# Tuning a minibinder against lumazine synthase

The target was 6,7-dimethyl-8-ribityllumazine synthase from a bacterium of the candidate phyla.

Target sequence: MKNTQSDIGKSDKVSPNWKIGIVHSSFYKEDVLKMVESAQEFLVESGINPDNISVYAVAGCFEIPLIGSALADKGQANALMGLGIVVQGETQHAQEIAKQSARGMMNIQVKYKIPFANEVLHVDSLEDAQVRLDAKGREAAMAVLSSLLLLEDVGMK

Starting minibinder: MTRREKVRLMVRALARKYGVELSREEIERIVDELGEDAPFSDVREEIIRILREIARRRGIDTKGFQ

The predicted pose of the binder on its target:
């Protein structure tokens, strides 16, 4: 079970000024954009100013860490999320793509000390992803905000 | 995203937060009512006020609308 804002702090402490970068793959783009929309809705629902949400479409999941690291390095994001879909059997090397994308996002998170939520869905069929897009988009946003609140508690931004 | 798209996002997000179901037409009407240059904090408060009124007309409890 993922920690909620009630588990680590108060949800009304979300700063509207936090800059959030959403980096998403272009494979299965119509479906991935539904996940992006759900993430954006949760961020705004939670109080993030929509001017501070930036969305970047990249070619594939390997480019998610690339663009994420660039945003982090330039100080253009307080937090990031990587969104995508990788379907076993339809994408060659699907397991490796999912693993290396996740590793890249984790390395950036540690290097820059900013949240980088990972919702690159690795599924057996596209239909399996399609039934979870709304929930997974919201979970990515929730993870980002929870981590930002915790970083403030430990003396980070 | 354009400002109109951002305001639409706010309407959808807040409607969901408070459990107020809106048709596409209702969303666009609300977006049309909102000022073009107001800060998003003011826009947020105005959306909540509008949603509270819609919810009240539908018999939905509005005590949690803040």
């Amino acid at each position: 079970m993922k920690n909620t804002q009630s588990d680590i702090g108060k949800s009304d402490k979300v700063s509207p000024n936090w800059k959030i970068g959403i980096v998403h793959s272009s494979f299965y783009k119509e479906d991935v954009l539904k996940m992006v929309e759900s993430a954006q809705e949760f961020l705004v629902e939670s109080g993030i100013n929509p001017d501070n949400i930036s969305v970047y479409a990249v070619a594939g999941c390997f480019e998610i860490p690339l663009i994420g690291s660039a945003l982090a390095d330039k100080g253009q994001a307080n937090a990031l999320m990587g969104l995508g879909i990788v379907v076993q059997g339809e994408t060659q090397h699907a397991q490796e793509i999912a693993k290396q994308s996740a590793r890249g996002m984790m390395n950036i998170q540690v290097k820059y000390k900013i949240p980088f939520a990972n919702e690159v869905l690795h599924v057996d069929s596209l239909e399996d992803a399609q039934v979870r897009l709304d929930a997974k988009g919201r979970e990515a946003a929730m993870a980002v905000l929870s981590s930002l609140l915790l970083l403030e508690d430990v003396g980070m931004k | 995203m354009t400002r109109r798209e951002k305001v639409r996002l706010m309407v959808r997000a807040l409607a969901r937060k408070y459990g107020v179901e809106l048709s596409r037409e209702e969303i666009e009407r609300i977006v049309d009512e909102l000022g073009e240059d107001a800060p998003f904090s003011d826009v947020r408060e105005e959306i909540i006020r509008i949603l509270r009124e819609i919810a009240r007309r539908r018999g939905i409890d509005t005590k949690g609308f803040q």

All structures and changes in binding described here were predicted by computation, not measured.

## The binder's first and third helices

Step 1 made three mutations in the binder: Ala13→Arg, Phe40→Trp and Arg44→His. Ala13, in helix 1, had rested against the target's Glu41, Val44 and Glu45. In helix 3, Phe40 had covered the target's Asn49–Pro50–Asp51 loop, and Arg44 had hydrogen-bonded to the backbone of target Val44 and Glu45.

Against the parent, meaning the best design so far, the variant was predicted to be a far poorer binder. It had no reliable bound position. Arginine may have been too large for alanine's space, though either other mutation could have contributed.

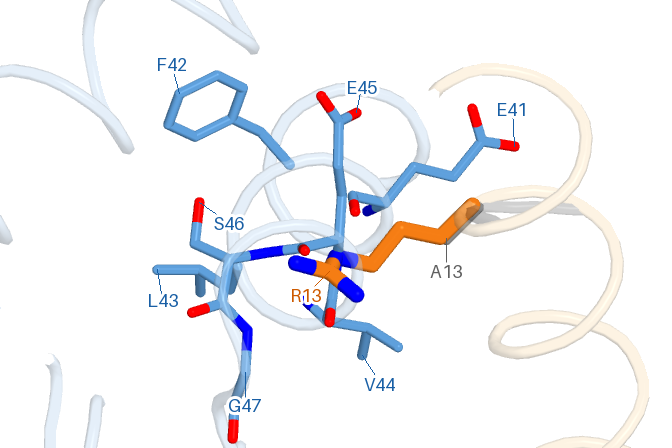
Ala13→Arg near target Glu41, Val44 and Glu45, overlaid on the parent's pose, with the old side chain gray, the new one orange and target residues blue. In every panel, a dashed line is a polar contact in that particular model; the text counts only contacts that most of the models share.

Step 2 combined Phe40→Leu, over the same target loop, with Arg58→Tyr and Lys63→Arg, neither at a position in steady contact. The predicted outcome for engagement of the target was essentially no change, so the parent stayed. Leu40 touched only target Pro50, while binder Arg16 gained a salt bridge to target Glu41. An aromatic ring seemed dispensable at position 40.

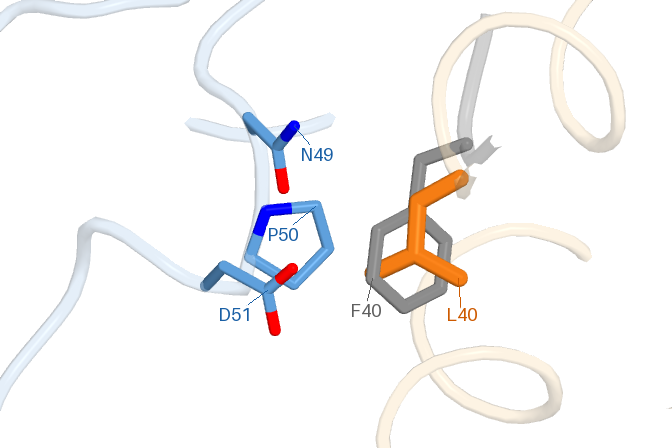
Phe40→Leu beside target Asn49, Pro50 and Asp51.

Step 3 joined Phe40→Leu to Arg12→Lys and Arg16→Ile. Binder Arg12 had formed salt bridges with target Glu37 and Glu41. Arg16 had paired with target Asp134 and lain against target Arg138, despite their like charges.

These mutations made predicted binding much weaker, leaving no trustworthy model of the complex. Leu40 had just been tolerated and lysine kept the charge at position 12, so suspicion fell on Ile16, which could not form a salt bridge.

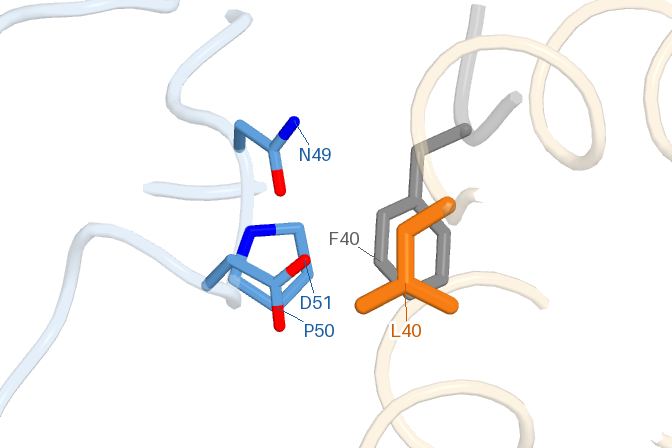
Phe40→Leu with the target loop residues Asn49, Pro50 and Asp51.

Step 4 tried Lys6→Leu, Met10→Leu and Arg16→Gln along helix 1. Lys6 had touched target Pro50 and paired with Asp51, Met10 had lain on target Val44 and Pro50, and Arg16 had reached target Asp134. For this variant, computed binding was far lower, and its placement was uncertain. Losing positive charges that faced target aspartates was a plausible cause, inseparable here from the change at Met10.

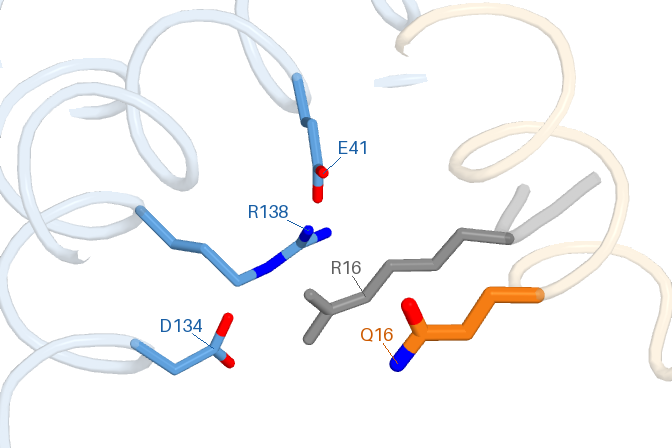
Arg16→Gln near target Glu41, Asp134 and Arg138.

Step 5 introduced Leu9→Thr, Arg12→Glu and Arg44→Glu. Leu9 had nestled against target Gln40, Glu41 and Val44, while the arginines had held the target's Glu37 and Glu41 side chains and its backbone at Val44 and Glu45, respectively. Relative to the parent, predicted affinity was sharply lowered, with no dependable docking. The new glutamates were probably repelled by this acidic surface, and threonine offered less nonpolar area than leucine.

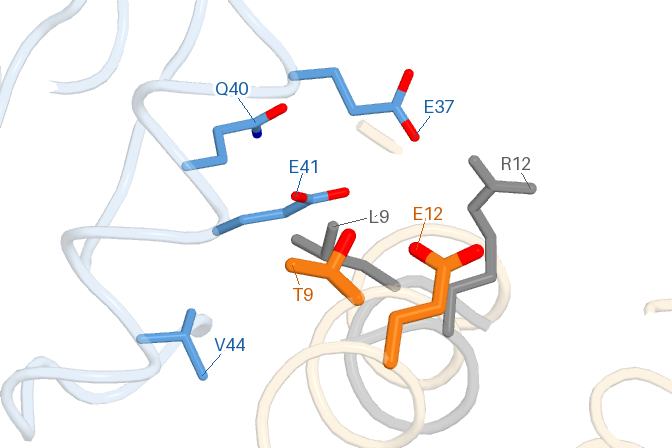
Leu9→Thr and Arg12→Glu facing target Glu37, Gln40, Glu41 and Val44.

## The target's Asn49–Asp51 loop and the helix before it

Step 6 made Gly35→Pro, Phe40→Met and Gly64→Ala. The glycines sat in binder loops without steady target contact, whereas Phe40 had spanned target Asn49, Pro50 and Asp51. Against the parent, this was predicted to be a better binder, and it became the new parent, carrying all three mutations forward.

Met40 lay against target Asn49 and Asp51, binder Lys6 added packing against target Asp51, and binder Arg16 gained a salt bridge to target Glu41. That bridge had also appeared in step 2 without a net benefit. Replacing glycines may have stiffened the binder's loops, but no single mutation could be credited.

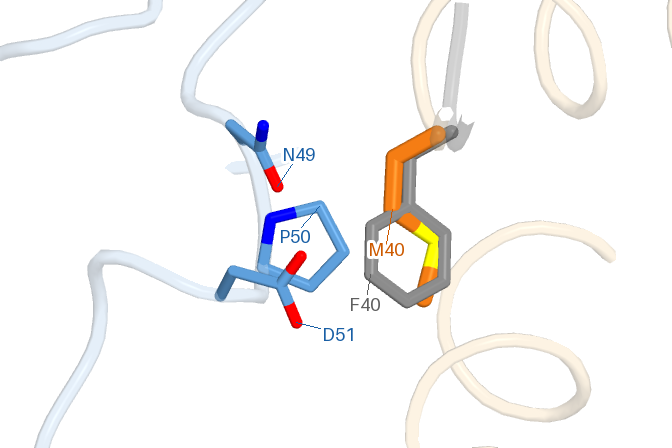
Phe40→Met beside target Asn49, Pro50 and Asp51.

Step 7 tested Val7→Thr, Arg12→Lys and Lys63→Ser. Of the old residues, only Arg12 had steadily touched the target, at Glu37 and Glu41. The computed outcome was about the same engagement, and the parent was kept. Lys12 preserved the salt bridges, suggesting that either positive side chain could serve there. Binder Met40 lost its packing on target Asn49 and Asp51 at no evident net cost.

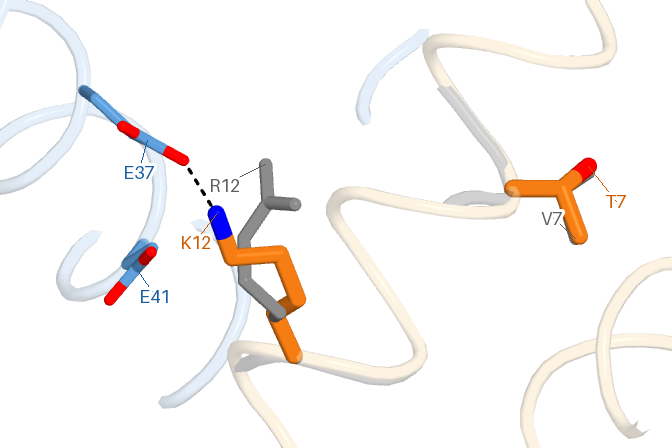
Arg12→Lys and Val7→Thr, shown with target Glu37 and Glu41.

Step 8 brought in Leu9→Ser, Met10→Phe and Met40→Tyr. Leu9 and Met10 had shared target Val44, and Met40 had rested on target Asn49 and Asp51. The mutations made modelled binding much weaker, and no convincing complex emerged. Serine probably left Val44 poorly covered, while the rigid rings may have fitted less readily than flexible methionines.

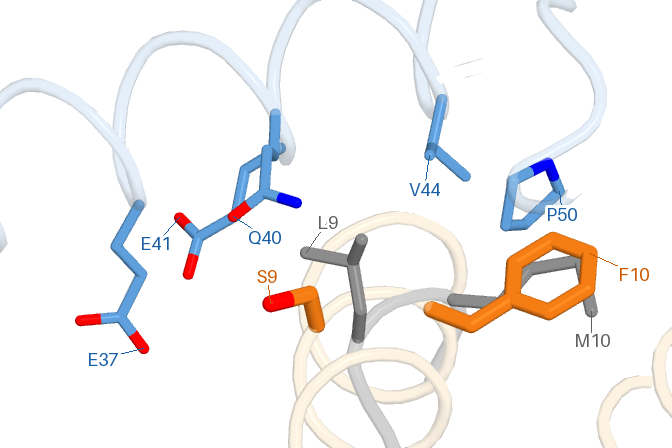
Leu9→Ser and Met10→Phe near target Gln40, Glu41, Val44 and Pro50.

Step 9 combined Met1→Arg, Arg16→Met and Arg44→Gln. Met1 had only grazed target Gln40, Arg16 had bridged target Glu41 and Asp134, and Arg44 had bonded to the target backbone. For this variant, predicted binding was far lower, without a credible bound arrangement. Methionine kept much of arginine's length but none of its charge, and glutamine may have fallen short of the backbone.

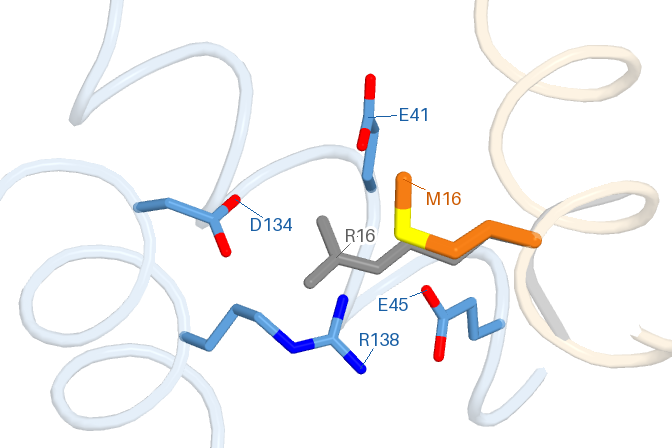
Arg16→Met, overlaid on the parent's pose, near target Glu41, Glu45, Asp134 and Arg138.

Step 10 tried Arg12→Gln, Ala13→Gly and Met40→Ser. The old residues had contacted, in turn, the target's Glu37 and Glu41; its Glu41, Val44 and Glu45; and its Asn49 and Asp51. Relative to the parent, expected affinity was greatly lowered.

The binder shifted, leaving Gln12 and Gly13 just brushing target Glu45. Ser40 hydrogen-bonded to target Asp51 and binder Arg44 met target Pro16, but binder Lys6 lost target Asp51 and Leu9 lost target Gln40. Binder Glu5 also approached the like-charged target Glu37. The new contacts apparently could not make up for the disturbed seating of helix 1.

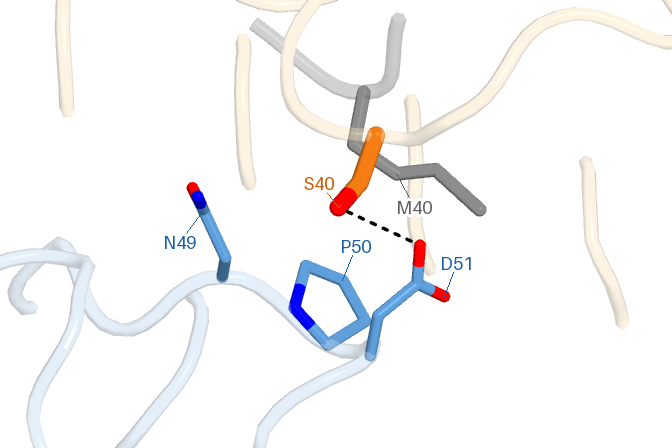
Met40→Ser beside target Asn49, Pro50 and Asp51.

## The target's acidic side chains and exposed backbone

Step 11 made Arg12→Lys, Arg16→Leu and Arg44→Lys. These arginines had engaged, respectively, target Glu37 and Glu41, target Glu41 and Asp134, and the backbone of target Val44 and Glu45. Against the parent, the result was predicted to be a much poorer binder.

Lys12 again kept its salt bridges, but Leu16 scarcely reached target Glu45 and Lys44 made no lasting contact. The loss therefore probably came from position 16, position 44 or both. Charge alone did not preserve the backbone bonding, perhaps because lysine lacks arginine's broad, flat array of hydrogen-bond donors.

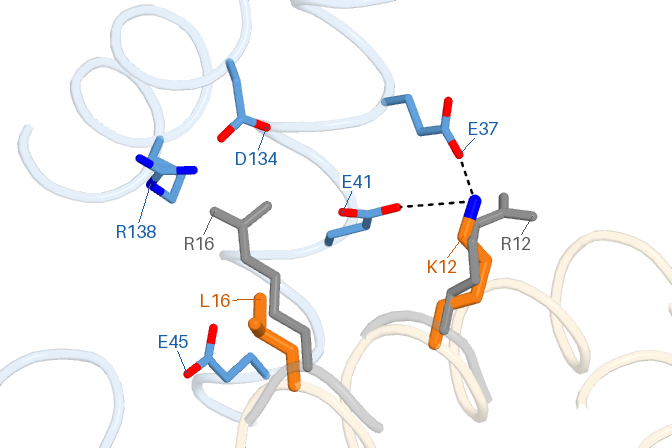
Arg16→Leu and Arg12→Lys with target Glu37, Glu41, Glu45, Asp134 and Arg138.

Step 12 combined Leu9→Lys, Lys17→His and Met40→Phe. Leu9 had covered target Gln40, Glu41 and Val44, Lys17 had leaned on target Glu45 and bonded to its backbone, and Met40 had touched the target loop. The predicted outcome was a large loss of engagement, with no well-defined binding position. Phenylalanine had been accommodated in the starting design, so a charge placed against target Val44 or the shorter reach of His17 seemed likelier causes.

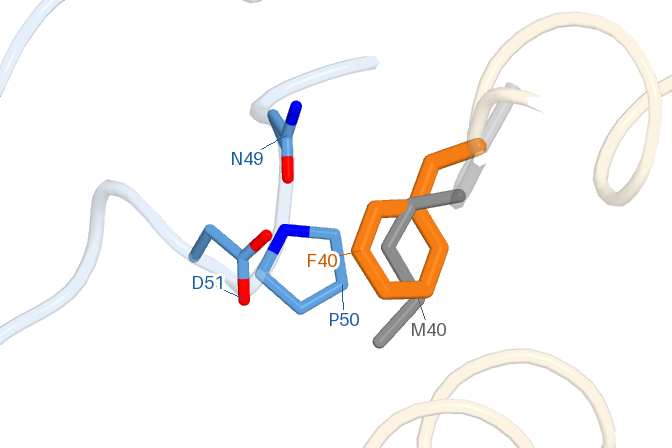
Met40→Phe near target Asn49, Pro50 and Asp51.

Step 13 paired Met40→Phe, over target Asn49 and Asp51, with Ile30→Val and Ile47→Val, which lay in binder helices 2 and 3 without steady target contact. The mutations made predicted binding little different, and the parent stood. Phe40 packed across target Asn49, Pro50 and Asp51. This pointed to the helix 1 mutations as the trouble in step 12, and cautioned against crediting methionine alone in step 6.

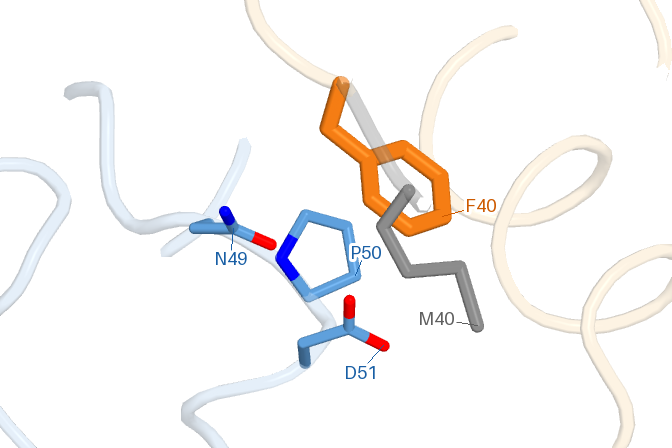
Met40→Phe against the target's Asn49–Pro50–Asp51 loop.

Step 14 introduced Leu9→Glu, Ala13→Glu and Arg16→Met. All three old residues had contacted target Glu41, with Leu9 and Ala13 also touching target Val44 and Arg16 reaching target Asp134. For this variant, computed binding was much lower, and the binder could not be placed reliably. Adding carboxylates near target Glu41 and Glu45 while removing a positive charge probably turned attraction into repulsion.

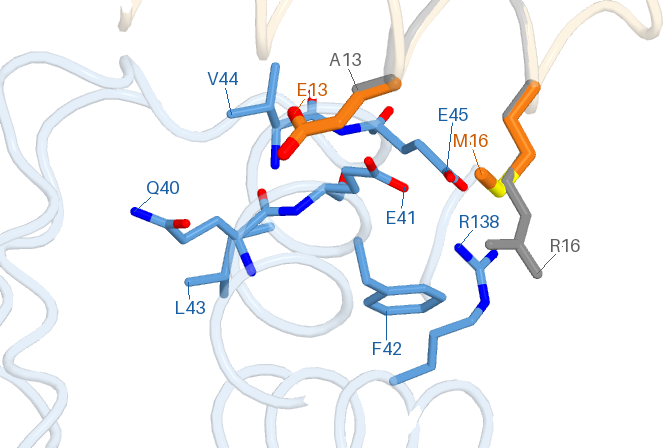
Arg16→Met and Ala13→Glu, overlaid on the parent's pose, near target Glu41, Val44, Glu45 and Arg138.

Step 15 made Arg12→Lys, Glu45→Lys and Arg52→Tyr. Arg12 had paired with target Glu37 and Glu41, while the binder's own Glu45 and Arg52, in helix 3, had made no steady contact. Relative to the parent, predicted affinity was raised, and this variant became the parent with all three mutations.

Lys12 kept the same salt bridges, and Lys45 and Tyr52 stayed off the target, so these contacts did not explain the gain. Arg12→Lys had brought no net benefit in step 7, hinting at an indirect effect from helix 3, perhaps through its charge distribution.

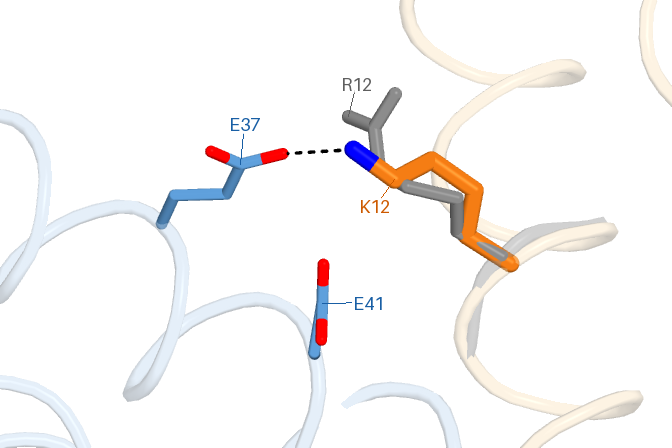
Arg12→Lys facing target Glu37 and Glu41.

## The contacts around target Val44

Step 16 tested Lys17→Arg, Met40→Ile and Arg44→Asn. Lys17 had packed against target Glu45 and bonded to its backbone, Met40 in this parent had covered target Asn49, Pro50 and Asp51, and Arg44 had bonded to the backbone of target Val44 and Glu45. Against the parent, these mutations were predicted to leave a far poorer binder.

Arg17 retained the backbone bond but not the packing, Ile40 only skimmed the loop, and Asn44 had no stable partner. Asparagine was probably too short, and branched isoleucine may have followed the loop less well.

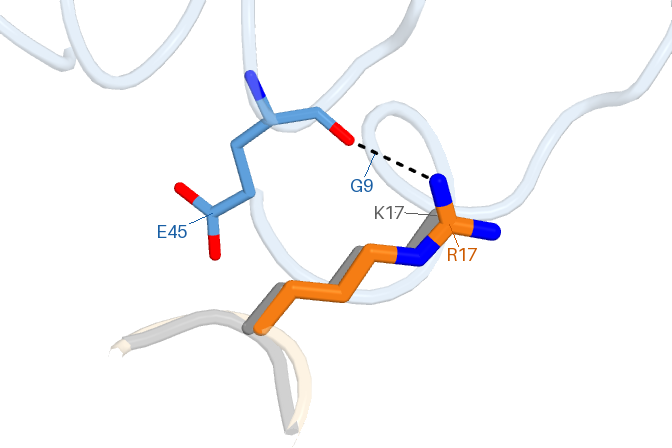
Lys17→Arg with target Gly9 and Glu45.

Step 17 combined Met10→Phe, Arg16→Tyr and Arg44→Gln. Met10 had lain on target Val44 and Pro50, Arg16 had paired with target Glu41 and Asp134, and Arg44 had held the target backbone. The modelled outcome was a steep loss of engagement, with no reliable structure for the complex. Tyrosine could in principle stack against target Arg138, but it could not replace the salt bridges. The other mutations may have added to the damage.

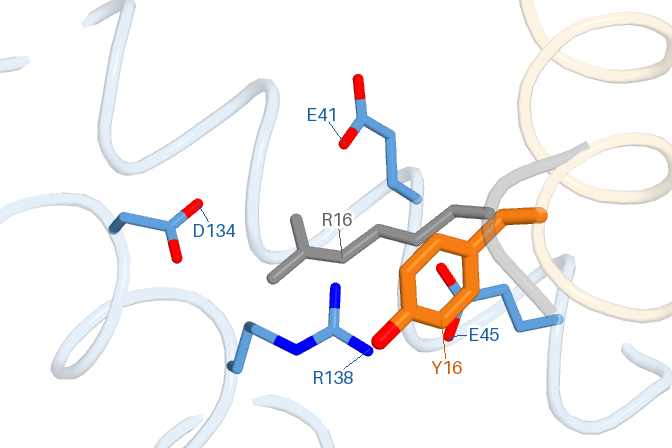
Arg16→Tyr near target Glu41, Glu45, Asp134 and Arg138.

Step 18 tried Leu9→Ala, Met40→Phe and Arg44→Ala. Leu9 and Arg44 had both contacted target Val44, through packing and a backbone hydrogen bond respectively, and Met40 had covered the target loop. The mutations made predicted binding far weaker and left the docking unresolved. Since Phe40 had been tolerated in step 13, the likelier cause was trimming one or both of the other side chains to a methyl group.

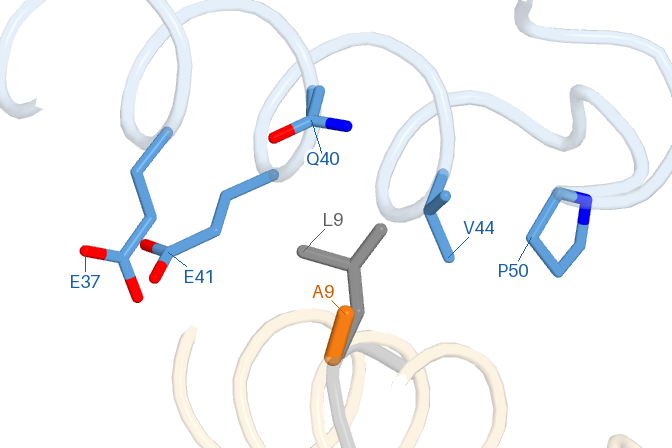
Leu9→Ala, overlaid on the parent's pose, near target Gln40, Glu41 and Val44.

Step 19 made Met10→Arg, Lys12→Ala and Arg16→Asn. Met10 had touched target Val44 and Pro50, while Lys12 and Arg16 had together engaged target Glu37, Glu41 and Asp134. For this variant, expected binding was much lower, and no bound position could be trusted. The acidic residues lost their partners, and the new arginine, placed at a nonpolar patch, was probably no substitute.

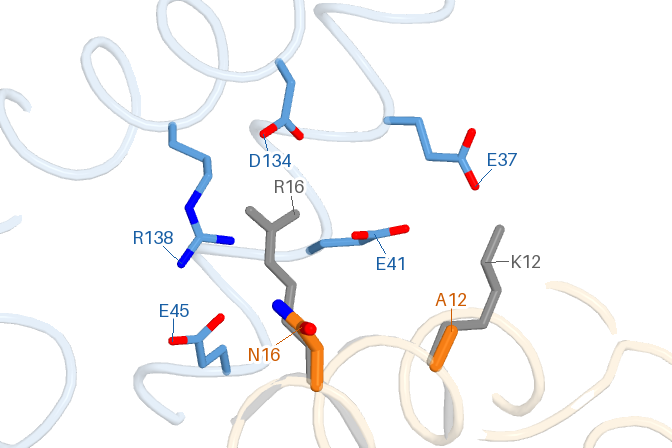
Arg16→Asn and Lys12→Ala, overlaid on the parent's pose, with target Glu37, Glu41, Asp134 and Arg138.

## What the target asked of a binder

The best design overall came from step 15. It carried Arg12→Lys, Gly35→Pro, Phe40→Met, Glu45→Lys, Arg52→Tyr and Gly64→Ala, and was predicted to bind better than the starting design, with a confidently modelled interface.

Final minibinder: MTRREKVRLMVKALARKYGVELSREEIERIVDELPEDAPMSDVRKEIIRILYEIARRRGIDTKAFQ

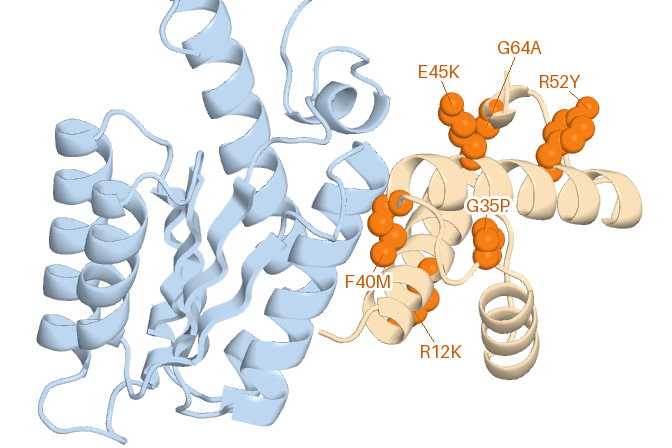
The whole final complex, with the target pale blue, the binder pale orange and side chains that differ from the start as orange spheres.

The predictions favored a nonpolar center on binder helix 1: Leu9 and Met10 against target Val44, with a small Ala13 close to the target helix. Around it they favored positive side chains, namely Lys6 for target Asp51, lysine or arginine at position 12 for target Glu37 and Glu41, Arg16 for target Glu41 and Asp134, and Lys17 at target Glu45. On helix 3, they favored Arg44 for the backbone of target Val44 and Glu45. Binder position 40 was more forgiving, accepting methionine, phenylalanine or leucine over the target's Asn49–Asp51 loop.

Every variant that replaced binder Leu9, Met10, Ala13, Arg16 or Arg44 was predicted to bind far worse, although mutations always came in groups and individual blame remained an inference. Both predicted gains kept those residues and included changes away from the interface. The predictions argued against putting acidic residues on the binding face, removing its positive charges, shortening the side chains that reached the target backbone, or placing polar groups in its nonpolar center.